# Mutations in a minibinder against a Chloroflexota 3'-5' exonuclease

The target is a 3'-5' exonuclease from a Chloroflexota bacterium.

Target sequence: MRRSQGRETAKMKAKEIIGRNPLYLDTETTGTGRLDEVIDLAVINSDGTVLFDSLVKPTIPIPAGATRVHQLDDAMVSRASEFDEIYEGLTNLLRSRVVAIFNAEFDVRLLRQSAMKHNLGWQPSVFETVCVMNLYAQYYGEWSDYHQSYTWQSLEKARRQLGINLPNTHRALDDALLAREVLHRMAA

Starting binder sequence: MSEFEKILKKAKRVLDDESANREDYESIQEDAMQLYQSFQRKAAQGPDALSEEEEEELEKARQLHDYLHLGKNADAEILADLLRDFLEELNQ

The two are predicted to dock like this:
Amino acid sequence: MRRSQGRETAKMKAKEIIGRNPLYLDTETTGTGRLDEVIDLAVINSDGTVLFDSLVKPTIPIPAGATRVHQLDDAMVSRASEFDEIYEGLTNLLRSRVVAIFNAEFDVRLLRQSAMKHNLGWQPSVFETVCVMNLYAQYYGEWSDYHQSYTWQSLEKARRQLGINLPNTHRALDDALLAREVLHRMAA
Amino acid sequence: MSEFEKILKKAKRVLDDESANREDYESIQEDAMQLYQSFQRKAAQGPDALSEEEEEELEKARQLHDYLHLGKNADAEILADLLRDFLEELNQ
Repeated sequence: MRRSQGRETAKMKAKEIIGRNPLYLDTETTGTGRLDEVIDLAVINSDGTVLFDSLVKPTIPIPAGATRVHQLDDAMVSRASEFDEIYEGLTNLLRSRVVAIFNAEFDVRLLRQSAMKHNLGWQPSVFETVCVMNLYAQYYGEWSDYHQSYTWQSLEKARRQLGINLPNTHRALDDALLAREVLHRMAA
Repeated sequence: MSEFEKILKKAKRVLDDESANREDYESIQEDAMQLYQSFQRKAAQGPDALSEEEEEELEKARQLHDYLHLGKNADAEILADLLRDFLEELNQ
């Protein structure tokens, strides 16, 4: 069952977030575990312009399973900057900003893990994150009495439910743009 | 049967279904995230809010969601491969 109050609240929150001129961020990674690293990173300005879009060379090989998903392999990242080379520029870019991420917990964890591989700190309090996924669940409005929460919707499901047609290049940039579009559609 | 075991049973049925599509795999991912978030809310009640078994299921639900998240823009065949990879890792 969908609840119209949740949609209106999420719409007003989306408008509030957009009014704070957020950045949008997404990553591709070597995997999902505690030793995995970011290999593709995109940051988009509030107006949709690209502020950062680069491959990142990890300290570990890219597993074939990850390559099957995002089409990135060791040869493609072999000349990319390592995370320690982009760290200062990235943290300065994000400093004091609201950063909207579809699945904020995942991407922040992987950014932290990449920094730790180079003995760098990662301070979550340097910027504020917004999880678009959680806001969209409220916007979609499907309630679970069992969980006492709005049901989660995947990014791809959000794209189809909203009718968003953006290119899929298997790069972090595409998903960052999609997250931005999801947020703007909720505000409309 | 635990909530995570119910998700695993559904995952195995989807893998056995030759007609399964991307939405079927997304449904598994959605179930995993839902379960993970429900355990996170319970854990926030205090340092001993979750049993050891519940903490294990929280981590497994996170891992299942994360495996399928890697394939967020992939077709059903790649999602099936990721799910098989997760199930193999779970048995080690």

All structures here are computed rather than measured, as is every verdict on whether a mutation strengthens, weakens or maintains binding.

1. The binder mutation Y67→W replaces a helix 3 tyrosine that only grazes the target's T32. It is predicted to be damaging, so the starting design remains the baseline. Tryptophan makes no better contact, and the binder's E23 loses its salt bridge to the target's R160. The local contacts offer no clear explanation.

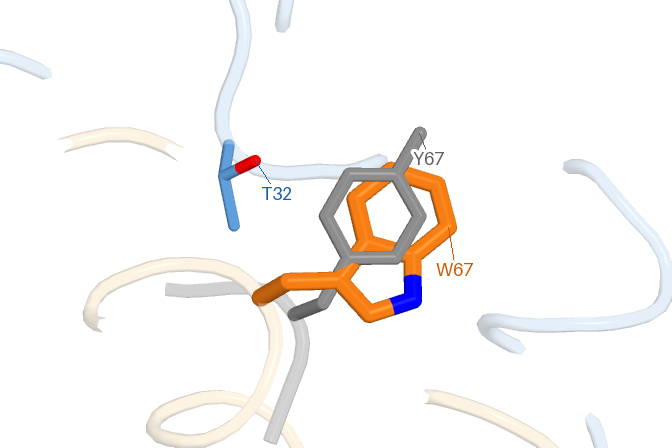
Y67→W beside the target's T32, with the old side chain gray, the new one orange and target residues blue. The close-ups each come from a single predicted structure, whose polar contacts are dashed; only those that persist from model to model count as bonds in the text.

2. K72→R alters a loop lysine that forms salt bridges with the target's D26, E28 and D175 and hydrogen-bonds to its T27 backbone. The predicted advantage is large, and this mutant becomes the baseline. Arginine keeps the same polar partners. Its broad, flat guanidinium group probably spans the clustered carboxylates better than lysine's single amine.

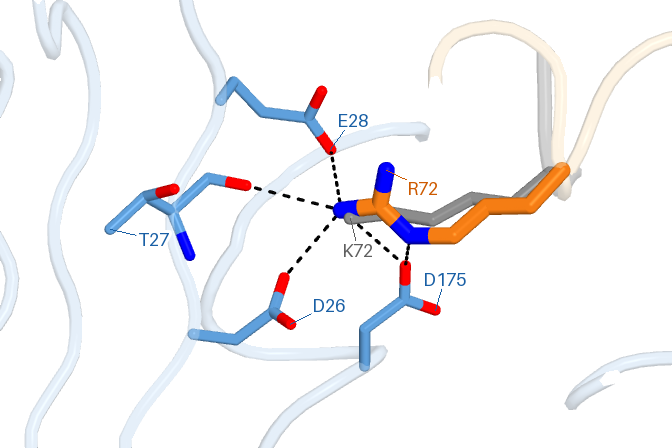
K72→R with the target's D26, T27, E28 and D175.

3. In helix 3, L70 rests against the target's G31 and T32. L70→F is predicted to be advantageous and is carried forward. The ring keeps those contacts and also reaches the target's T30, A66, V69 and H70, apparently filling space that leucine leaves empty.

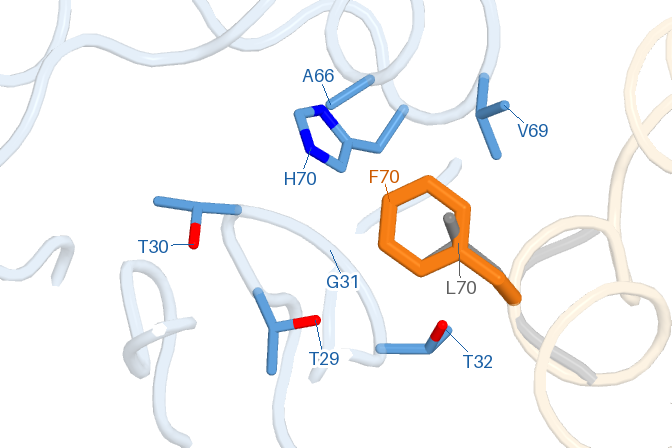
L70→F among the target's T29, T30, G31, T32, A66, V69 and H70.

4. This mutant combines M33→H in helix 2 with D81→E in helix 4. M33 packs against the target's M133 and W152, while D81 lies at the fringe of its R68. The pair is predicted to be damaging and is dropped. Histidine keeps methionine's partners, and E81 forms a salt bridge with R68. A polar ring may suit the hydrophobic patch poorly, but this mutant cannot separate the two effects.

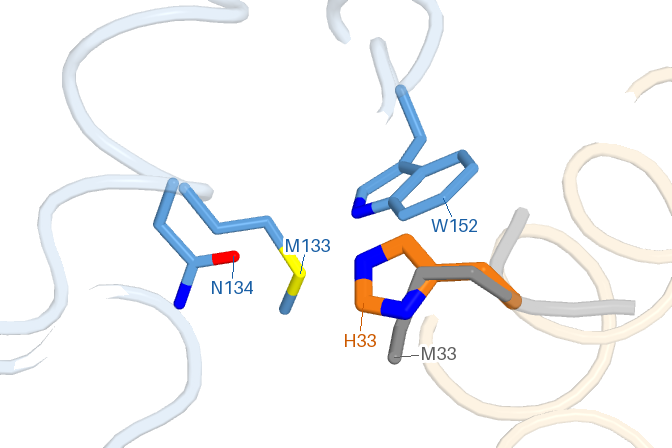
M33→H with the target's M133, N134 and W152.

5. Q37→I replaces a helix 2 glutamine that hydrogen-bonds to the target's N134. The prediction is that this damages binding, and the baseline stands. Isoleucine merely brushes the target's S149, and the binder's Q40 loses its hydrogen bond to the target's E105. The likely cost is giving up polar bonds for almost no packing.

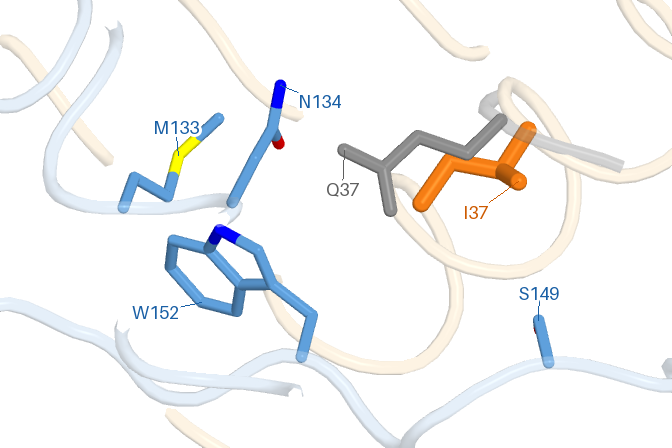
Q37→I near the target's M133, N134, S149 and W152.

6. Y67→K and D81→E alter residues in marginal contact with the target's T32 and R68, respectively. Together they are predicted to be tolerated, leaving the baseline unchanged. K67 stays peripheral, E81 forms a salt bridge with R68, and the binder's I78 also packs against that arginine. Added contacts need not bring a net gain.

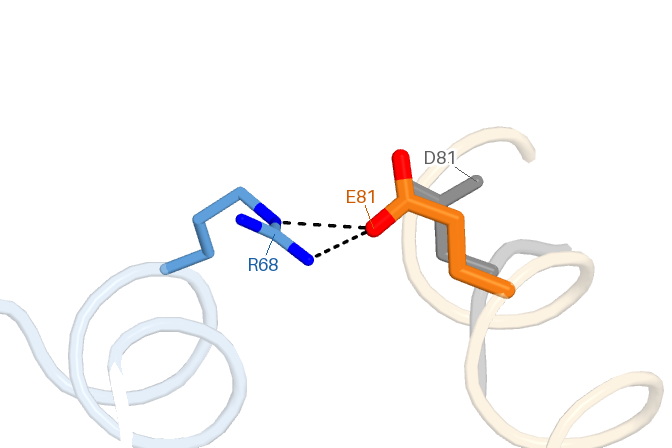
D81→E beside the target's R68.

7. Y67→K now appears alone, again replacing the tyrosine that skims the target's T32. It too is predicted to be tolerated and is not kept. Lysine hardly reaches T32, suggesting that the aromatic ring contributes little to the interface.

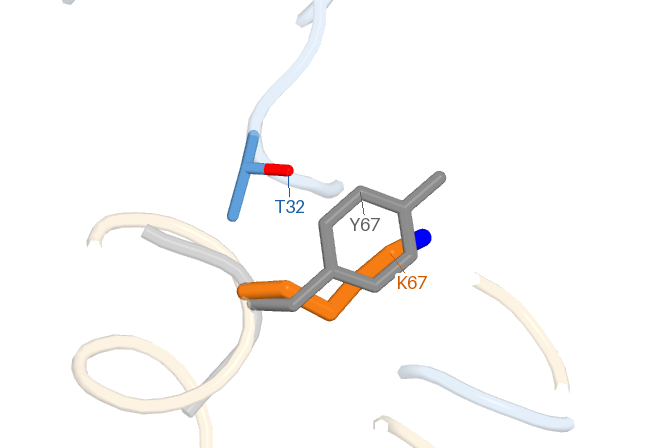
Y67→K beside the target's T32.

8. E23→D shortens a helix 2 acid that pairs with the target's R160. Predicted binding is about the same, so glutamate stays. Aspartate preserves the salt bridge, and the binder's E26 gains a hydrogen bond to the target's S154. Either length seems adequate here.

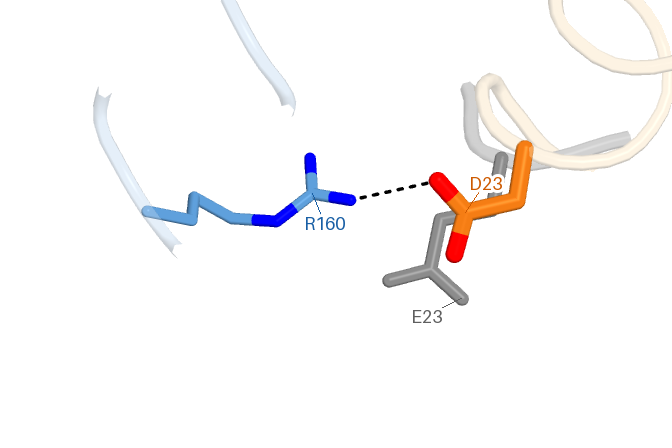
E23→D with the target's R160.

9. D66 in helix 3 lies against the target's T32 and F106 and forms a salt bridge with its R109. D66→S is predicted to be severely damaging and is discarded. Serine retains only the T32 contact. Being small and neutral, it gives up both packing and charge pairing, which probably explains the loss.

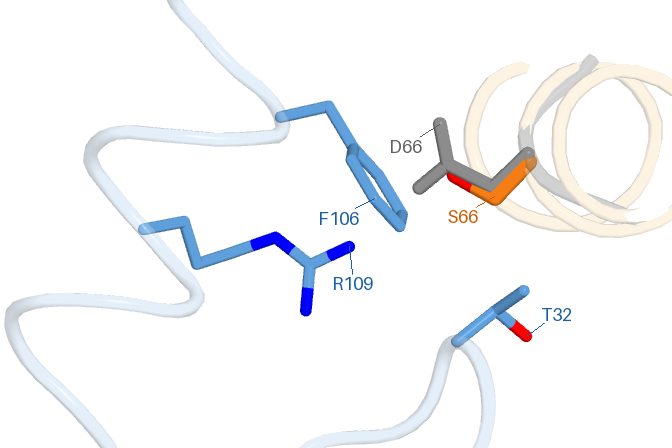
D66→S with the target's T32, F106 and R109.

10. S19→D changes a loop residue with no stable target contact. It comes with Q34→M in helix 2, where glutamine touches the target's H147 and T151 and hydrogen-bonds to its W152 backbone. The combination is predicted to be advantageous, and both mutations enter the baseline. D19 stays off the interface, while M34 trades the hydrogen bond for packing along the target's H147, S149, Y150, T151 and W152. A flexible nonpolar chain plausibly fits this loop well, although neither mutation is tested alone.

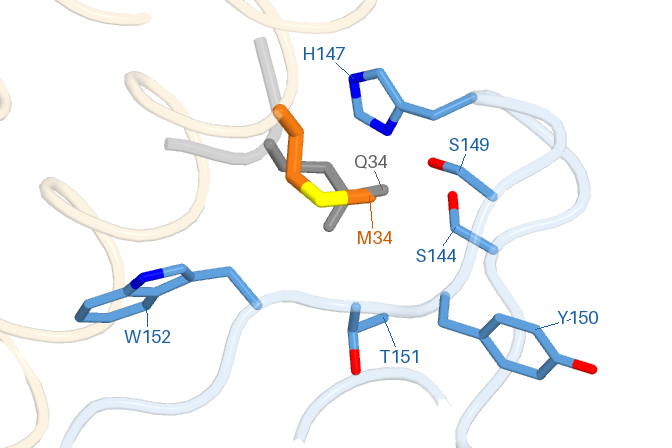
Q34→M with the target's S144, H147, S149, Y150, T151 and W152.

11. E30→A truncates a helix 2 glutamate that packs against the target's W152 and pairs with its K157, but also sits near its negatively charged E142. The mutation is predicted to be tolerated and is not adopted. Alanine still touches W152, though the binder's M34 loses contact with Y150 and W152. Relief from E142 repulsion may offset the missing salt bridge.

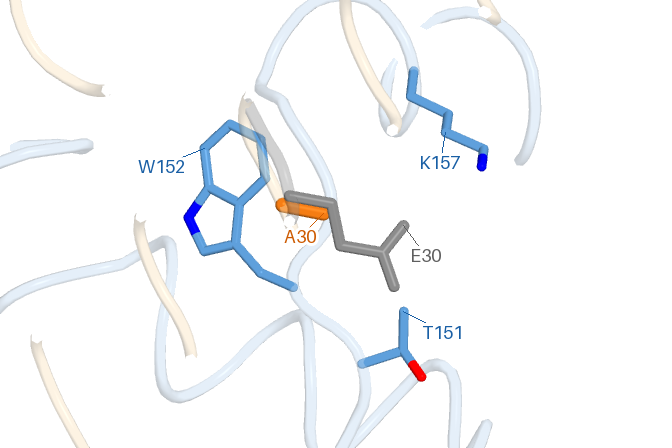
E30→A with the target's T151, W152 and K157.

12. E30→D shortens the same glutamate, with its contacts to the target's W152 and K157. Heavy damage is predicted, and the baseline holds. Aspartate keeps the salt bridge but leaves W152, and the binder's Q37 loses its bond to the target's N134. M34 also loses packing, but it does so with alanine too. The comparison suggests that touching W152 matters more than pairing with K157, and aspartate's low helix propensity may add to the cost.

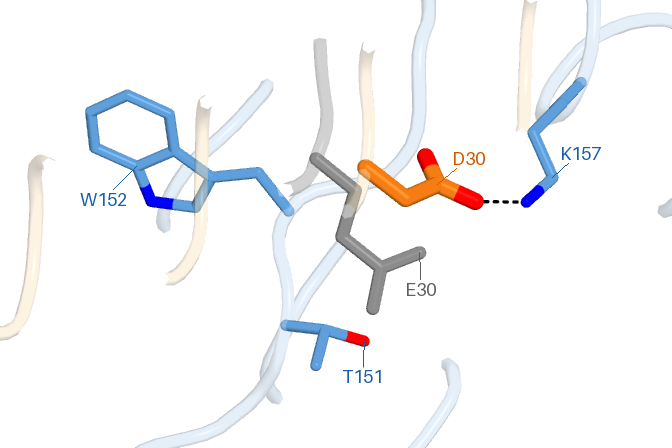
E30→D with the target's T151, W152 and K157.

13. A74→S changes a loop alanine without a lasting target contact, alongside D81→E, whose aspartate pairs with the target's R68 in the current baseline. This mutant is predicted to be tolerated, and neither mutation is retained. Serine just grazes the target's V69 and glutamate maintains the salt bridge, so little changes chemically.

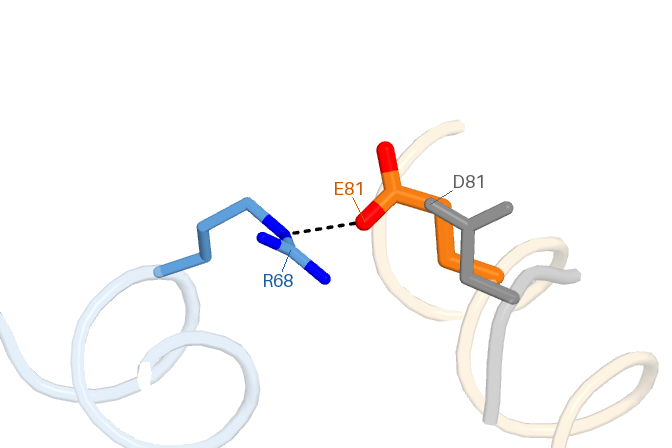
D81→E and the target's R68.

14. Y36→H and R41→D both lie in helix 2. Y36 hydrogen-bonds to the target's E105, and R41 to the backbone of its H147. The predicted damage is large, and the pair is set aside. The shorter histidine scarcely reaches E105, while aspartate has no stable target contact. Either lost hydrogen bond, or the charge reversal, could be responsible.

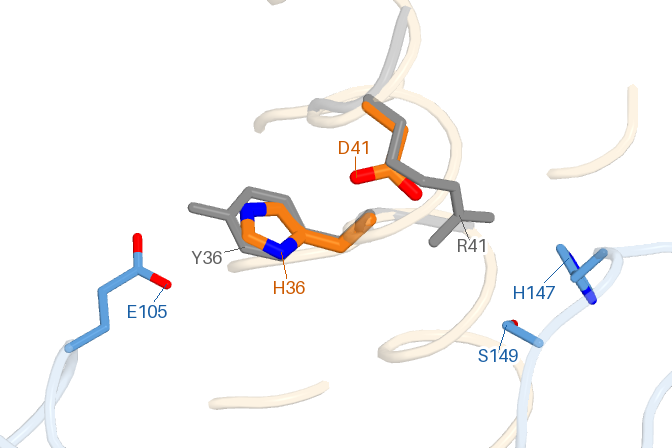
Y36→H and R41→D with the target's E105, H147 and S149.

15. D81→E alone lengthens the acid paired with the target's R68. It is predicted to be tolerated, so the baseline keeps aspartate. The salt bridge survives, presumably because the flexible arginine accommodates either length. This points to M33→H as the likelier source of damage in mutant 4, although the baseline has since changed.

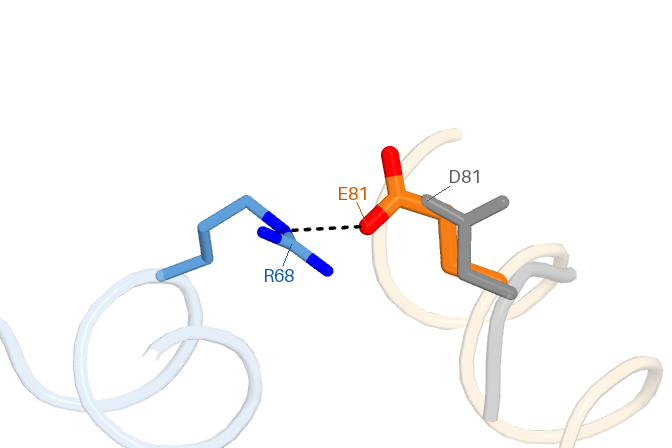
D81→E next to the target's R68.

16. R62→Q removes a helix 3 positive charge close to the target's R109, while I78→F enlarges a helix 4 residue resting on the target's V69. Together they are predicted to be strongly damaging and are not kept. Q62 skims the target's E105, and F78 packs against its G65, R68 and V69. However, the binder's F70 loses the target's T29 and H70, and the binder's H69 loses the target's N103. The added ring may displace neighboring contacts, but R62→Q could also contribute.

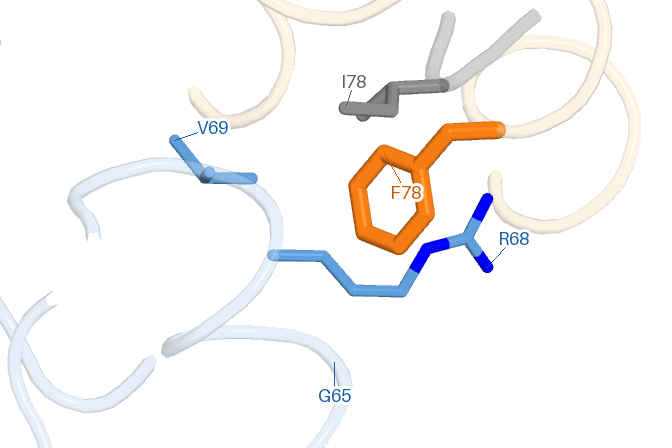
I78→F with the target's G65, R68 and V69.

17. D66→N neutralizes the aspartate that touches the target's T32 and F106 and pairs with its R109. The prediction is plain damage, though less than with serine, and D66 stays. Asparagine preserves the packing but loses the salt bridge. Taken together, the two substitutions suggest that both shape and charge count.

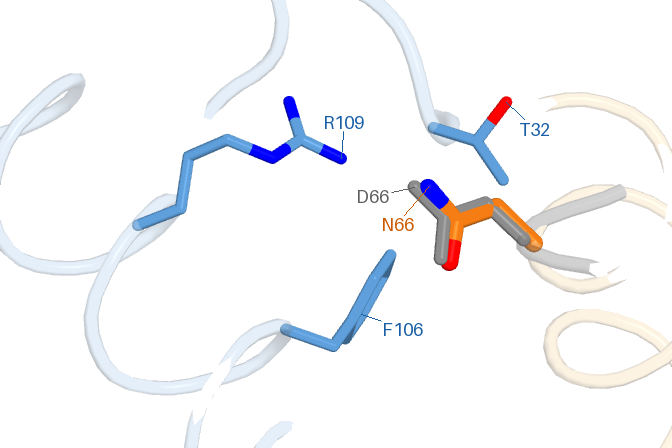
D66→N with the target's T32, F106 and R109.

18. E3→D shortens a helix 1 glutamate that packs against and hydrogen-bonds to the target's Y146. R72→Y replaces the arginine held by the target's D26, E28, D175 and T27 backbone. This mutant is predicted to be severely damaging and is dropped. D3 keeps only the hydrogen bond. Y72 packs against the target's L155 and H170 and hydrogen-bonds to N168 and D175, but the salt bridges vanish. Leaving the acidic cluster without its positive partner is the likeliest cause, though E3→D may share the blame.

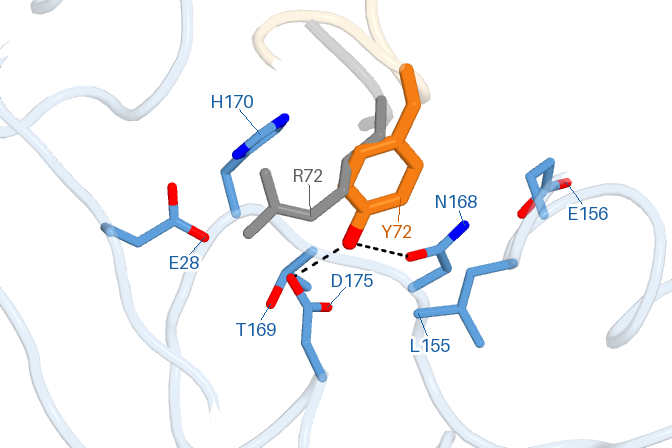
R72→Y with the target's E28, L155, E156, N168, T169, H170 and D175.

The best design overall is mutant 10, which carries S19→D, Q34→M, L70→F and K72→R. It is predicted to bind far better than the starting design, and its interface is modelled with confidence.

Final binder sequence: MSEFEKILKKAKRVLDDEDANREDYESIQEDAMMLYQSFQRKAAQGPDALSEEEEEELEKARQLHDYLHFGRNADAEILADLLRDFLEELNQ

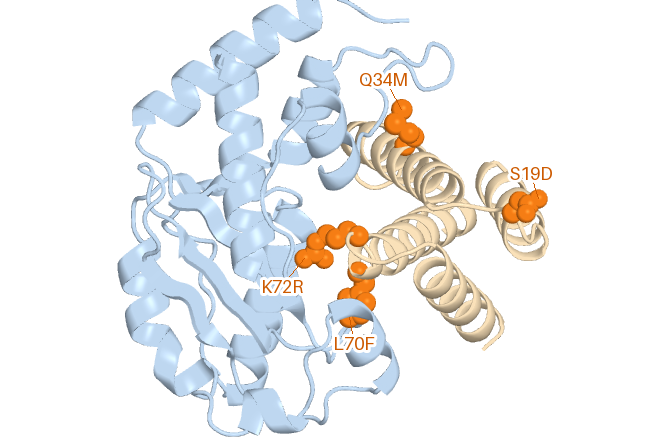
The final complex, with the target pale blue, the binder pale orange and side chains that differ from the start as orange spheres.

Against this target, the predictions favor arginine at binder position 72 for the target's acidic D26, E28 and D175, phenylalanine at 70 between its T30–T32 loop and V69, and aspartate at 66 for its F106 and R109. Around the target's W152, they favor nonpolar contact from glutamate or alanine at binder position 30 and, with less certainty, methionines at 33 and 34. They also favor keeping the binder's hydrogen-bonding Q37, and its Y36 and R41, which are tested only as a pair. Binder positions 23 and 81 accept either acid, and 67 accepts tyrosine or lysine.

The predictions argue against a neutral residue at binder position 66, aspartate at 30, isoleucine at 37 and tryptophan at 67. Histidine at 33, tyrosine at 72 and phenylalanine at 78 are also suspect, though each appears only alongside another mutation.